Q: What surface does this minibinder cover on its target, the tRNA CCA-pyrophosphorylase from Anaeromyxobacter?

The target sequence is: MDLAEYVRCGTLAHGHACPPLVLGVRAGAVAMARLGVGRAVERELIAFVELGSDHYAQGFGDGVQFVTGCTFGKDLIFRFPHGKAGVRLVDHVRGRAVRVHPLPATIARLEETGWFRACAKSGRFAGDSRALAAQASDAFLTAPEEALFAVSPVFPLGLECPRPSFDTVTCADCGESVLAPYAHPVEGLRLCTLCEERRQARAG

The starting binder, 76 residues long, is: GKKERSPKAMRIVYQQALSESYRTNPLYRKAWKEVAKVYIKLIALFSKGEISEDDAVEVLNKKSDEIYARYGVKRA

In silico complex, binder last:
């Protein structure tokens, strides 16, 4: 699957064309190439996006997910509170990592787009915002990667990536199945957090 | 630049994000965000040459313990 196909699939999943999404696909691809790895099938890679939780360039994280296989559902993508559209990709099997982040010129170029000026900055998503987003996205898809990103040397970084538990228990109050680490002991019973909160509200 | 990377400090903060506590405990996630901010400040000082990597790691470990304790959660 080539970069344009990842962007097309990402646009479908994201819901609209998104210049940050394209930057995320490209950044993830650059990181994988520099590490000499393919997409994560299982848990081979871990992605740390330098976005905070605020609404700023969040589509970048979607792009990184789609191209690297470090998806939310695999629990292989994490946010760092830097407020930047950058990524650190970790090959924890070989203990190697790389950082890829937009150049200042890339951010300036993004902010000069009709999309950013008319839609993203204002938070208004009028009907022409899709066309402006598509136009801006095409520009970032076709630009040379060296014009878009700074890429660190590959550096050593050893991480342990524990396998998640799939053991479940039954909540004593609601009867729903709960993954074991999310079930809490309350008066000798195992409760989900919602039922624990309900009991606390009744006691108050 | 070249000093913006500290694999030792990265391992500390990144490993905490891979923990069961991070996945399952909202208070742990809040504490971890503060730890990550401390990490960011320490890496800035390290990249300027104002502290050594070993000193940055020592401060990061101490601050991590203090922050997790303040939130009433155990450091993973």
């Amino acid at each position: 699957m080539d970069l344009a196909e990842y962007v097309r699939c990402g646009t479908l999943a994201h819901g609209h064309a998104c210049p940050p999404l394209v930057l995320g696909v490209r950044a993830g691809a650059v990181a994988m190439a520099r590490l000499g790895v393919g997409r994560a099938v299982e848990r081979e890679l871990i992605a740390f996006v330098e976005l905070g939780s605020d609404h700023y360039a969040q589509g970048f994280g979607d792009g990184v997910q789609f191209v690297t296989g470090c998806t939310f559902g695999k629990d292989l993508i994490f946010r760092f509170p830097h407020g930047k559209a950058g990524v650190r990709l970790v090959d924890h099997v070989r203990g190697r990592a790389v950082r890829v982040h937009p150049l200042p010129a890339t951010i300036a170029r993004l902010e000069e787009t009709g999309w950013f000026r008319a839609c993203a900055k204002s938070g208004r998503f009028a009907g022409d915002s899709r066309a402006l987003a598509a136009q801006a996205s095409d520009a970032f898809l076709t630009a040379p990667e060296e014009a878009l990103f700074a890429v660190s040397p590959v550096f050593p970084l050893g991480l342990e990536c524990p396998r998640p538990s799939f053991d479940t228990v039954t909540c004593a109050d609601c009867g729903e199945s709960v993954l074991a680490p999310y079930a809490h002991p309350v008066e000798g019973l195992r409760l989900c957090t919602l039922c624990e909160e309900r009991r606390q509200a009744r006691a108050g | 630049g070249k000093k913006e990377r500290s694999p030792k400090a990265m391992r500390i903060v990144y490993q905490q994000a891979l923990s069961e506590s991070y996945r399952t405990n909202p208070l742990y996630r809040k504490a971890w965000k503060e730890v990550a901010k401390v990490y960011i400040k320490l890496i800035a000082l390290f990249s300027k040459g104002e502290i050594s990597e070993d000193d940055a790691v020592e401060v990061l470990n101490k601050k991590s313990d203090e922050i997790y304790a303040r939130y009433g959660v155990k450091r993973a």

A: It covers a largely hydrophobic patch of strands and loops. The target's strands supply Phe48, Phe78, Phe80 and the charged Arg88, and a loop adds Phe155, Leu157 and Leu159. All structures and outcomes here are computed, and none has been checked by experiment.

Q: With the start as the reference, what does Tyr14Asp do?

A: Tyr14, in the binder's first helix, sits among the target's Phe48, Phe80, Leu157 and Leu159 and hydrogen-bonds to Arg88. The mutation is predicted to weaken binding. The variant cannot be placed reliably, but aspartate is probably too small and charged for these greasy surroundings.

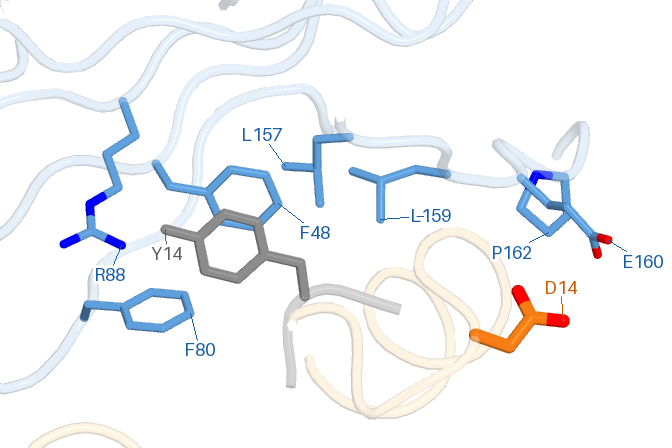
Tyr14Asp is overlaid on the reference pose, with the old side chain gray, the new one orange and target residues, including Phe48, Phe80 and Arg88, blue. In every panel, a dashed line is a polar contact in that particular model; the discussion ignores those that don't recur across predictions.

Q: What about Arg5Ile?

A: Arg5 lies in a binder loop against the target's Phe155. This is a large predicted gain, and the variant becomes the reference. Ile5 touches the target's Phe155 and Arg99, while binder Pro7 also reaches Phe155 and binder Tyr14 adds a hydrogen bond to target His82. Isoleucine may suit the aromatic ring while removing a positive charge near Arg99.

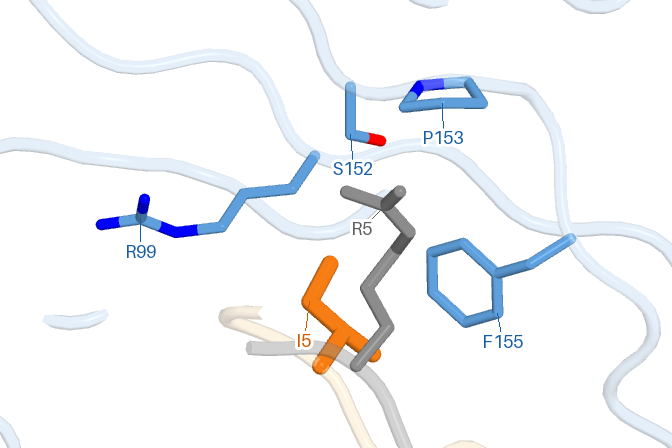
Arg5Ile is shown beside the target's Arg99 and Phe155.

Q: How does Ile5Lys/Leu18Ile/Arg23Leu compare?

A: Ile5 touches the target's Arg99 and Phe155, Leu18 meets its Phe48, Phe78, Leu159 and Pro162, and Arg23 forms a salt bridge with its Asp75. The combination is predicted to impair binding severely, and no dependable pose emerges. Restoring charge at position 5 or losing the salt bridge could contribute.

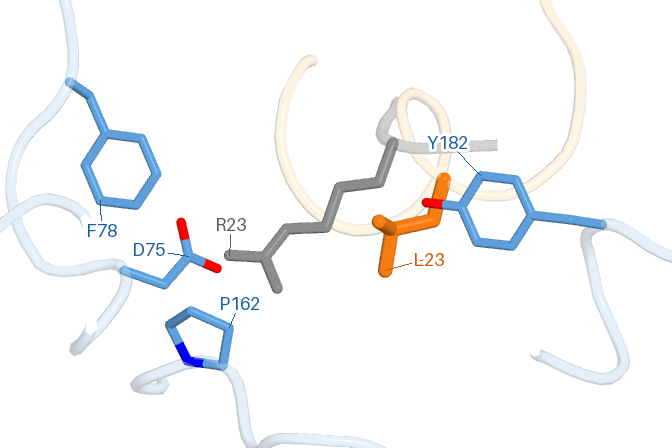
Arg23Leu is overlaid on the reference pose near the target's Asp75 and Pro162.

Q: And Arg11Val/Tyr14Lys/Arg23Lys?

A: Arg11 hydrogen-bonds to the backbone of target Gly158, Tyr14 lies against target Phe48 and Phe80, and Arg23 pairs with target Asp75. The result is a large predicted loss. The new contacts are uncertain. Trading a ring for a positive charge near the target's Arg88 is a plausible cause, though the mutations are not separated.

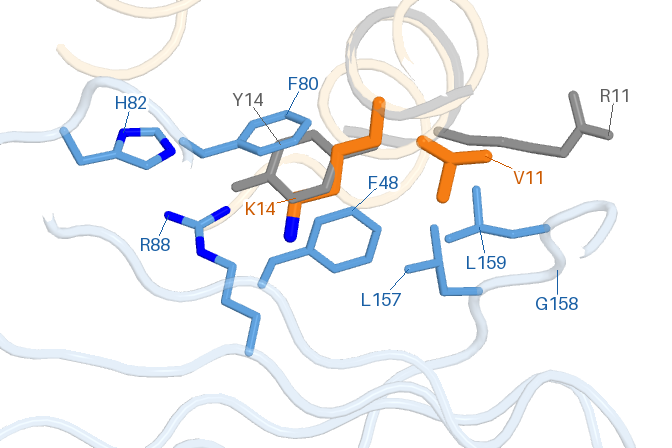
Tyr14Lys and Arg11Val are overlaid on the reference pose by the target's Phe48, Arg88 and Gly158.

Q: What happens with Thr24Ile?

A: Thr24, in the binder's second helix, rests on the target's Tyr182. The mutation is predicted to be harmless but no real help, so the reference stays. Ile24 also reaches target Pro181, while binder Leu18 loses touch with target Phe48 and Pro162, so the changes may cancel.

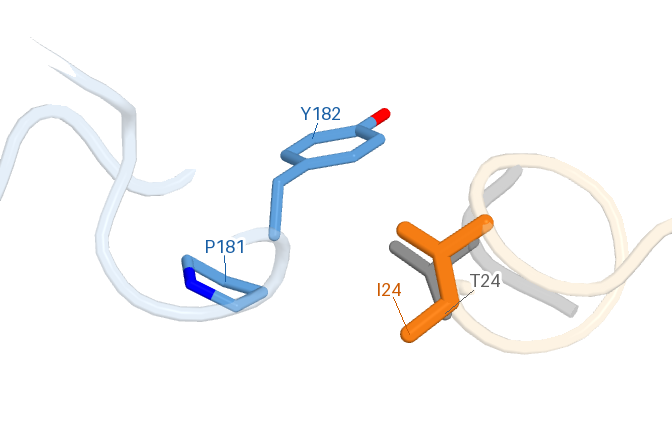
Thr24Ile is shown with the target's Pro181 and Tyr182.

Q: What of Ala17Leu/Leu18Pro/Arg23Trp?

A: Ala17 touches the target's Phe80, Leu18 sits by its Phe78 and Leu159, and Arg23 pairs with its Asp75. Together the mutations are predicted to weaken binding greatly. No bound arrangement can be trusted. Proline may disrupt the first helix, and tryptophan cannot keep the salt bridge.

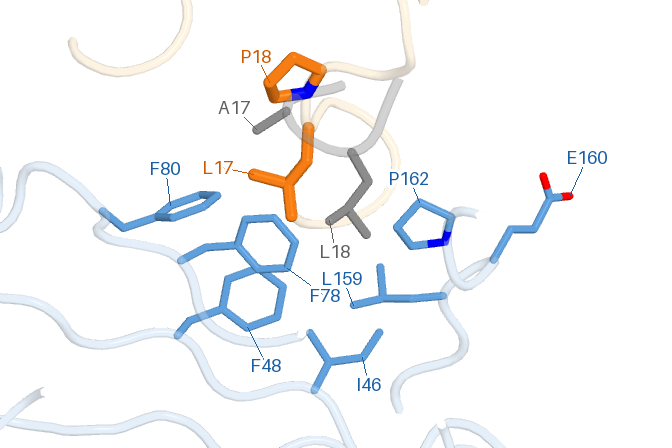
Leu18Pro and Ala17Leu are overlaid on the reference pose near the target's Phe48, Phe78 and Phe80.

Q: How does Ile5Trp/Gln15Leu/Arg23Lys fare?

A: Ile5 lies against target Arg99 and Phe155, Gln15 hydrogen-bonds to the backbone of target Glu160, and Arg23 pairs with target Asp75. This variant is predicted to be very harmful, and its placement is unresolved. Tryptophan may be too bulky, and leucine's side chain cannot hydrogen-bond, but neither can be singled out.

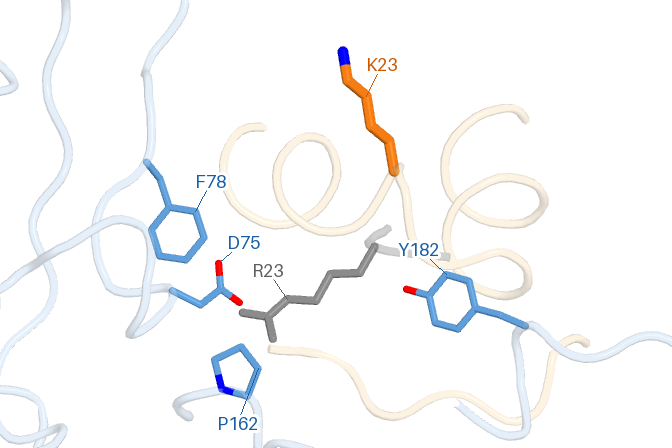
Arg23Lys is shown near the target's Asp75, Phe78 and Pro162.

Q: What does Trp32Tyr do?

A: Trp32, in the binder's third helix, covers the target's Phe80 and Pro81. Replacing it is predicted to impair binding. Tyr32 only grazes Phe80, which suggests that the larger ring system is needed to span this spot.

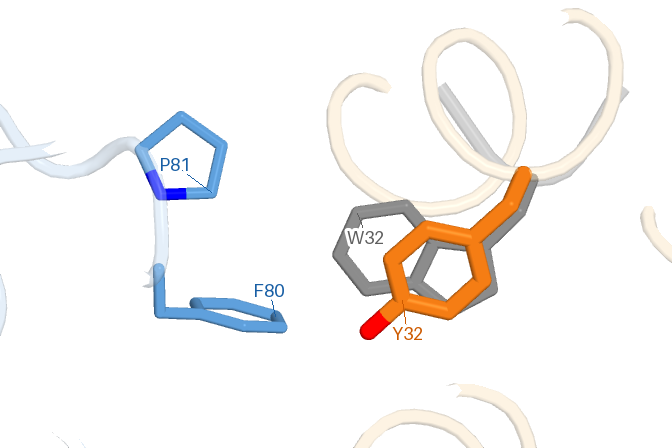
Trp32Tyr is shown beside the target's Phe80 and Pro81.

Q: And Ile5Val/Arg11Val/Glu20Gly?

A: Ile5 contacts the target's Arg99 and Phe155, Arg11 its Leu157 and Gly158, and Glu20 just brushes its Pro181. The predicted loss is large, with no credible pose to inspect. Valine cannot make arginine's hydrogen bond to Gly158, and both valine and glycine tend to destabilize helices, so several effects may add up.

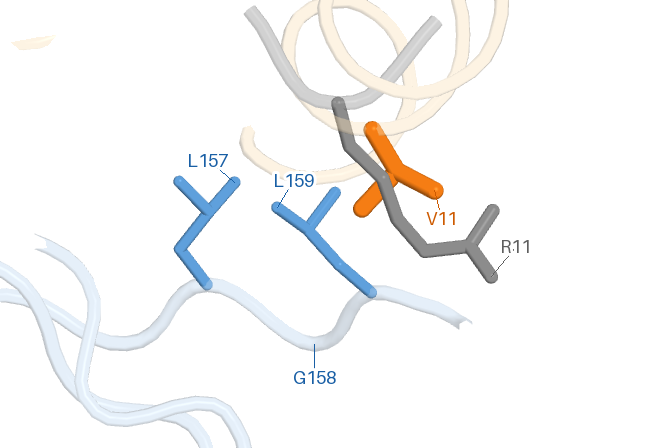
Arg11Val is shown by the target's Leu157, Gly158 and Leu159.

Q: What about Val13Trp?

A: Val13, in the binder's first helix, has no persistent target contact in this reference. The mutation is predicted to weaken binding sharply. The variant's position is unclear, but Val13 touches target Phe80 in the starting design, so there may be too little room for tryptophan.

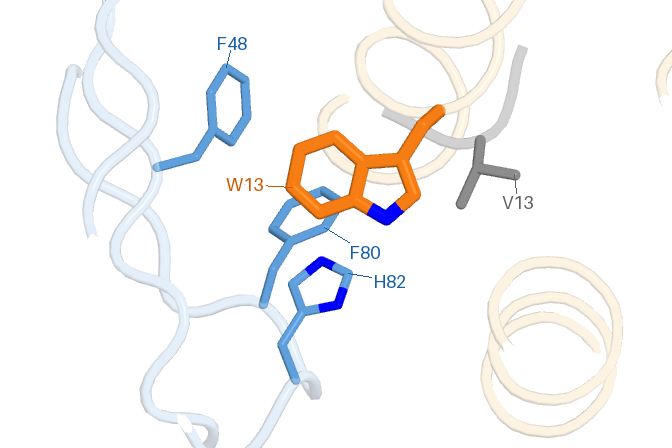
Val13Trp is overlaid on the reference pose near the target's Phe48, Phe80 and His82.

Q: How does Pro7Ser compare?

A: Pro7, early in the binder's first helix, leans on the target's Phe155. Serine is predicted to be harmful. It hydrogen-bonds to the backbone of target Pro156, but the Phe155 contact goes, as does that between binder Ile5 and target Arg99. The new bond apparently does not repay the lost packing.

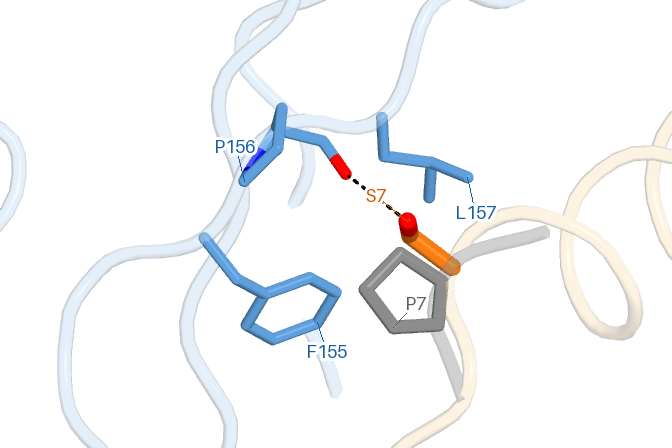
Pro7Ser is shown with the target's Phe155, Pro156 and Leu157.

Q: And Pro7Ile?

A: This replaces the same proline against target Phe155, and it too is a predicted loss. Ile7 touches the target's Phe155 and Pro156, yet binder Ile5 leaves target Arg99, and the binder's Tyr14 and Tyr39 lose hydrogen bonds to target His82 and Arg88, respectively. Both substitutions suggest that proline's rigidity helps position the binder.

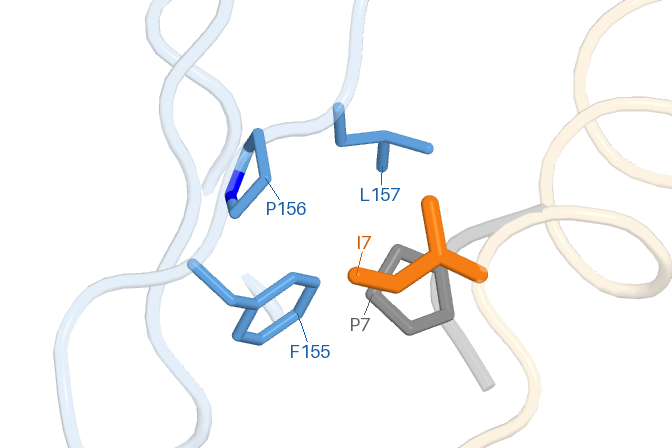
Pro7Ile is shown beside the target's Phe155 and Pro156.

Q: What does Leu18Ile do alone?

A: Leu18 nestles among the target's Phe48, Phe78, Leu159 and Pro162. Predicted binding is about unchanged, and the reference keeps leucine. Ile18 retains those contacts except Pro162, so a similar hydrophobic side chain seems acceptable. This mutation alone is therefore unlikely to explain the result for Ile5Lys/Leu18Ile/Arg23Leu.

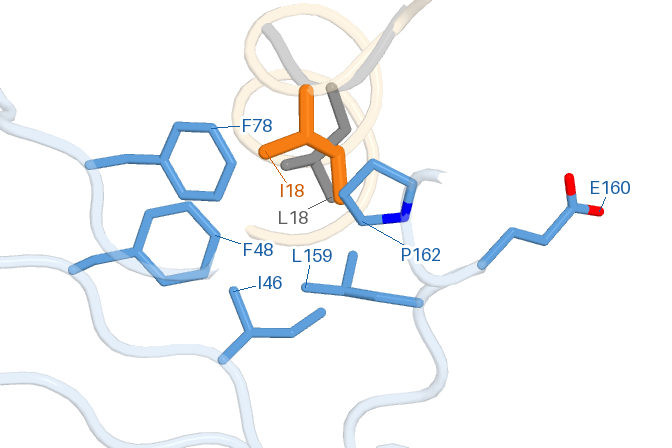
Leu18Ile is shown among the target's Phe48, Phe78, Leu159 and Pro162.

Q: What happens with Tyr14Phe?

A: Tyr14 sets its ring against the target's Phe48, Phe80 and Arg88 and hydrogen-bonds to His82 and Arg88. Removing its hydroxyl is predicted to impair binding. Phe14 keeps the ring contacts and adds target Leu159, but the hydrogen bonds vanish, which probably accounts for the cost.

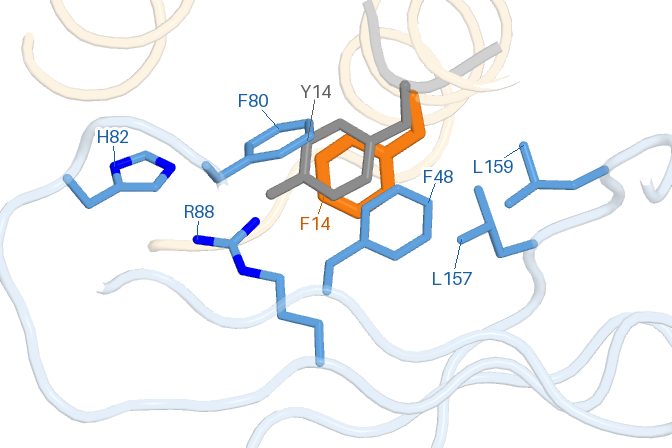
Tyr14Phe is shown with the target's Phe48, Phe80, His82 and Arg88.

Q: How does Ala17Gln fare?

A: Ala17, in the binder's first helix, touches the target's Phe80. Glutamine is predicted to strengthen binding greatly, and this variant, still carrying Ile5, becomes the reference. Gln17 hydrogen-bonds to the backbone of target Arg79. The binder's Val13 and Tyr39 now meet target Phe80, although Tyr39 loses its bond to target Arg88. The longer polar side chain probably anchors the helix to an available strand backbone.

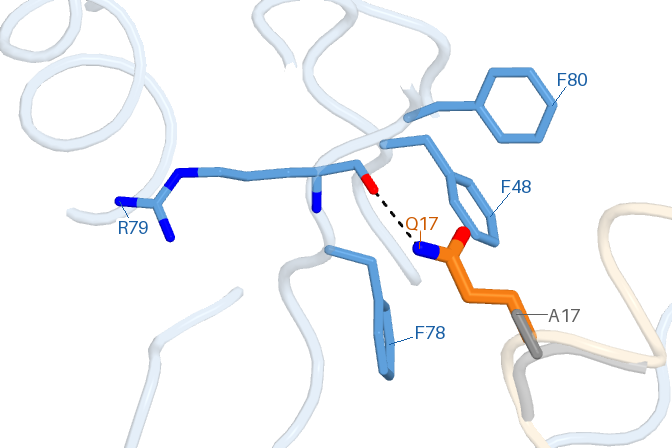
Ala17Gln is shown by the target's Phe78, Arg79 and Phe80.

Q: What about Arg23Lys/Ile43Glu/Ser47Gln?

A: In this reference, Arg23 only skims the target's Asp75, Pro162 and Tyr182, while Ile43 and Ser47 in the binder's third helix make no lasting contact. The set is predicted to improve binding and is carried forward as the reference. Lys23 forms a salt bridge with target Asp75, Glu43 forms one with target Arg88, and binder Tyr39 regains its bond to Arg88. Gln47 has no steady partner. The charge pairs are the likely reason, though no mutation can be credited alone.

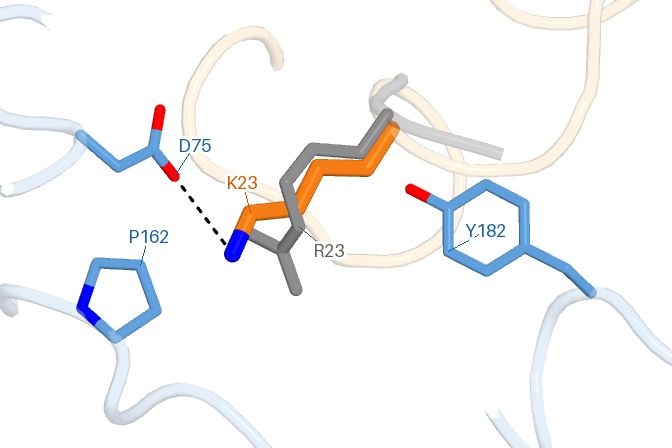
Arg23Lys is shown with the target's Asp75, Pro162 and Tyr182.

Q: And Tyr14Leu?

A: Here Tyr14 contacts the target's Phe48, Phe80 and Leu159 and hydrogen-bonds to its His82 and Arg88. Leucine brings a predicted loss. It touches only Phe48 and Phe80, and a new hydrogen bond from binder Glu43 to target His82 apparently cannot compensate. As with phenylalanine, hydrophobic contact alone seems insufficient.

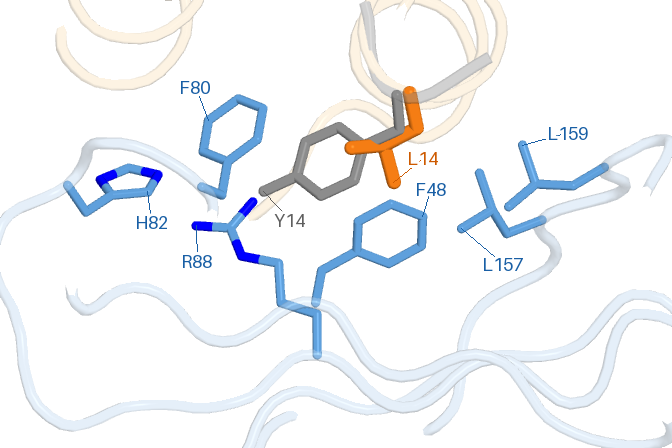
Tyr14Leu is shown among the target's Phe48, Phe80, His82 and Arg88.

Q: Which design ranks best overall?

A: It is Arg5Ile/Ala17Gln/Arg23Lys/Ile43Glu/Ser47Gln, a large predicted gain over the start, with a confidently modelled interface.

Its sequence is: GKKEISPKAMRIVYQQQLSESYKTNPLYRKAWKEVAKVYIKLEALFQKGEISEDDAVEVLNKKSDEIYARYGVKRA

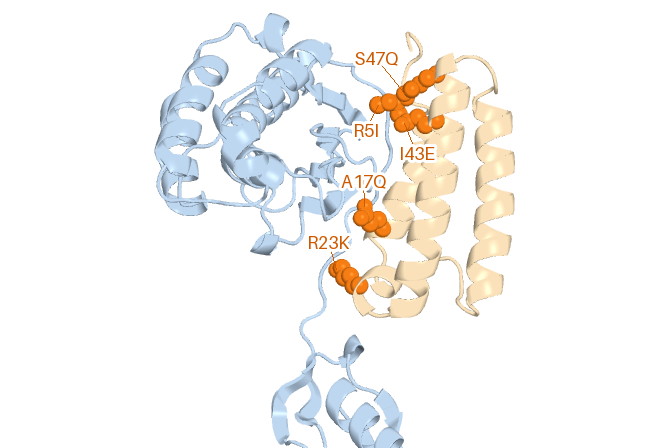
The whole complex shows the target in pale blue and the binder in pale orange, with side chains that differ from the start as orange spheres.

Q: What does this target want from a binder?

A: The predictions favor a hydrophobic centre with well-placed polar groups. On the binder's first helix, that means tyrosine at 14, offering a ring to target Phe48 and Phe80 and a hydroxyl to His82 and Arg88, with leucine or isoleucine at 18. Glutamine is favored at 17 to reach the target's backbone, which binder Arg11 and Gln15 also do, though neither is varied alone.

Around that centre, they favor binder Ile5 and Pro7 against target Phe155, and binder Trp32 across target Phe80 and Pro81. The binder's Lys23 and Glu43, opposite target Asp75 and Arg88, are favored as part of a set. The predictions argue against replacing binder Tyr14 or Pro7, shrinking Trp32 or putting a bulky ring at 13. More tentatively, since the evidence comes from combined mutations, they also disfavor proline at 18 and the removal of side chains that hydrogen-bond to the target's backbone.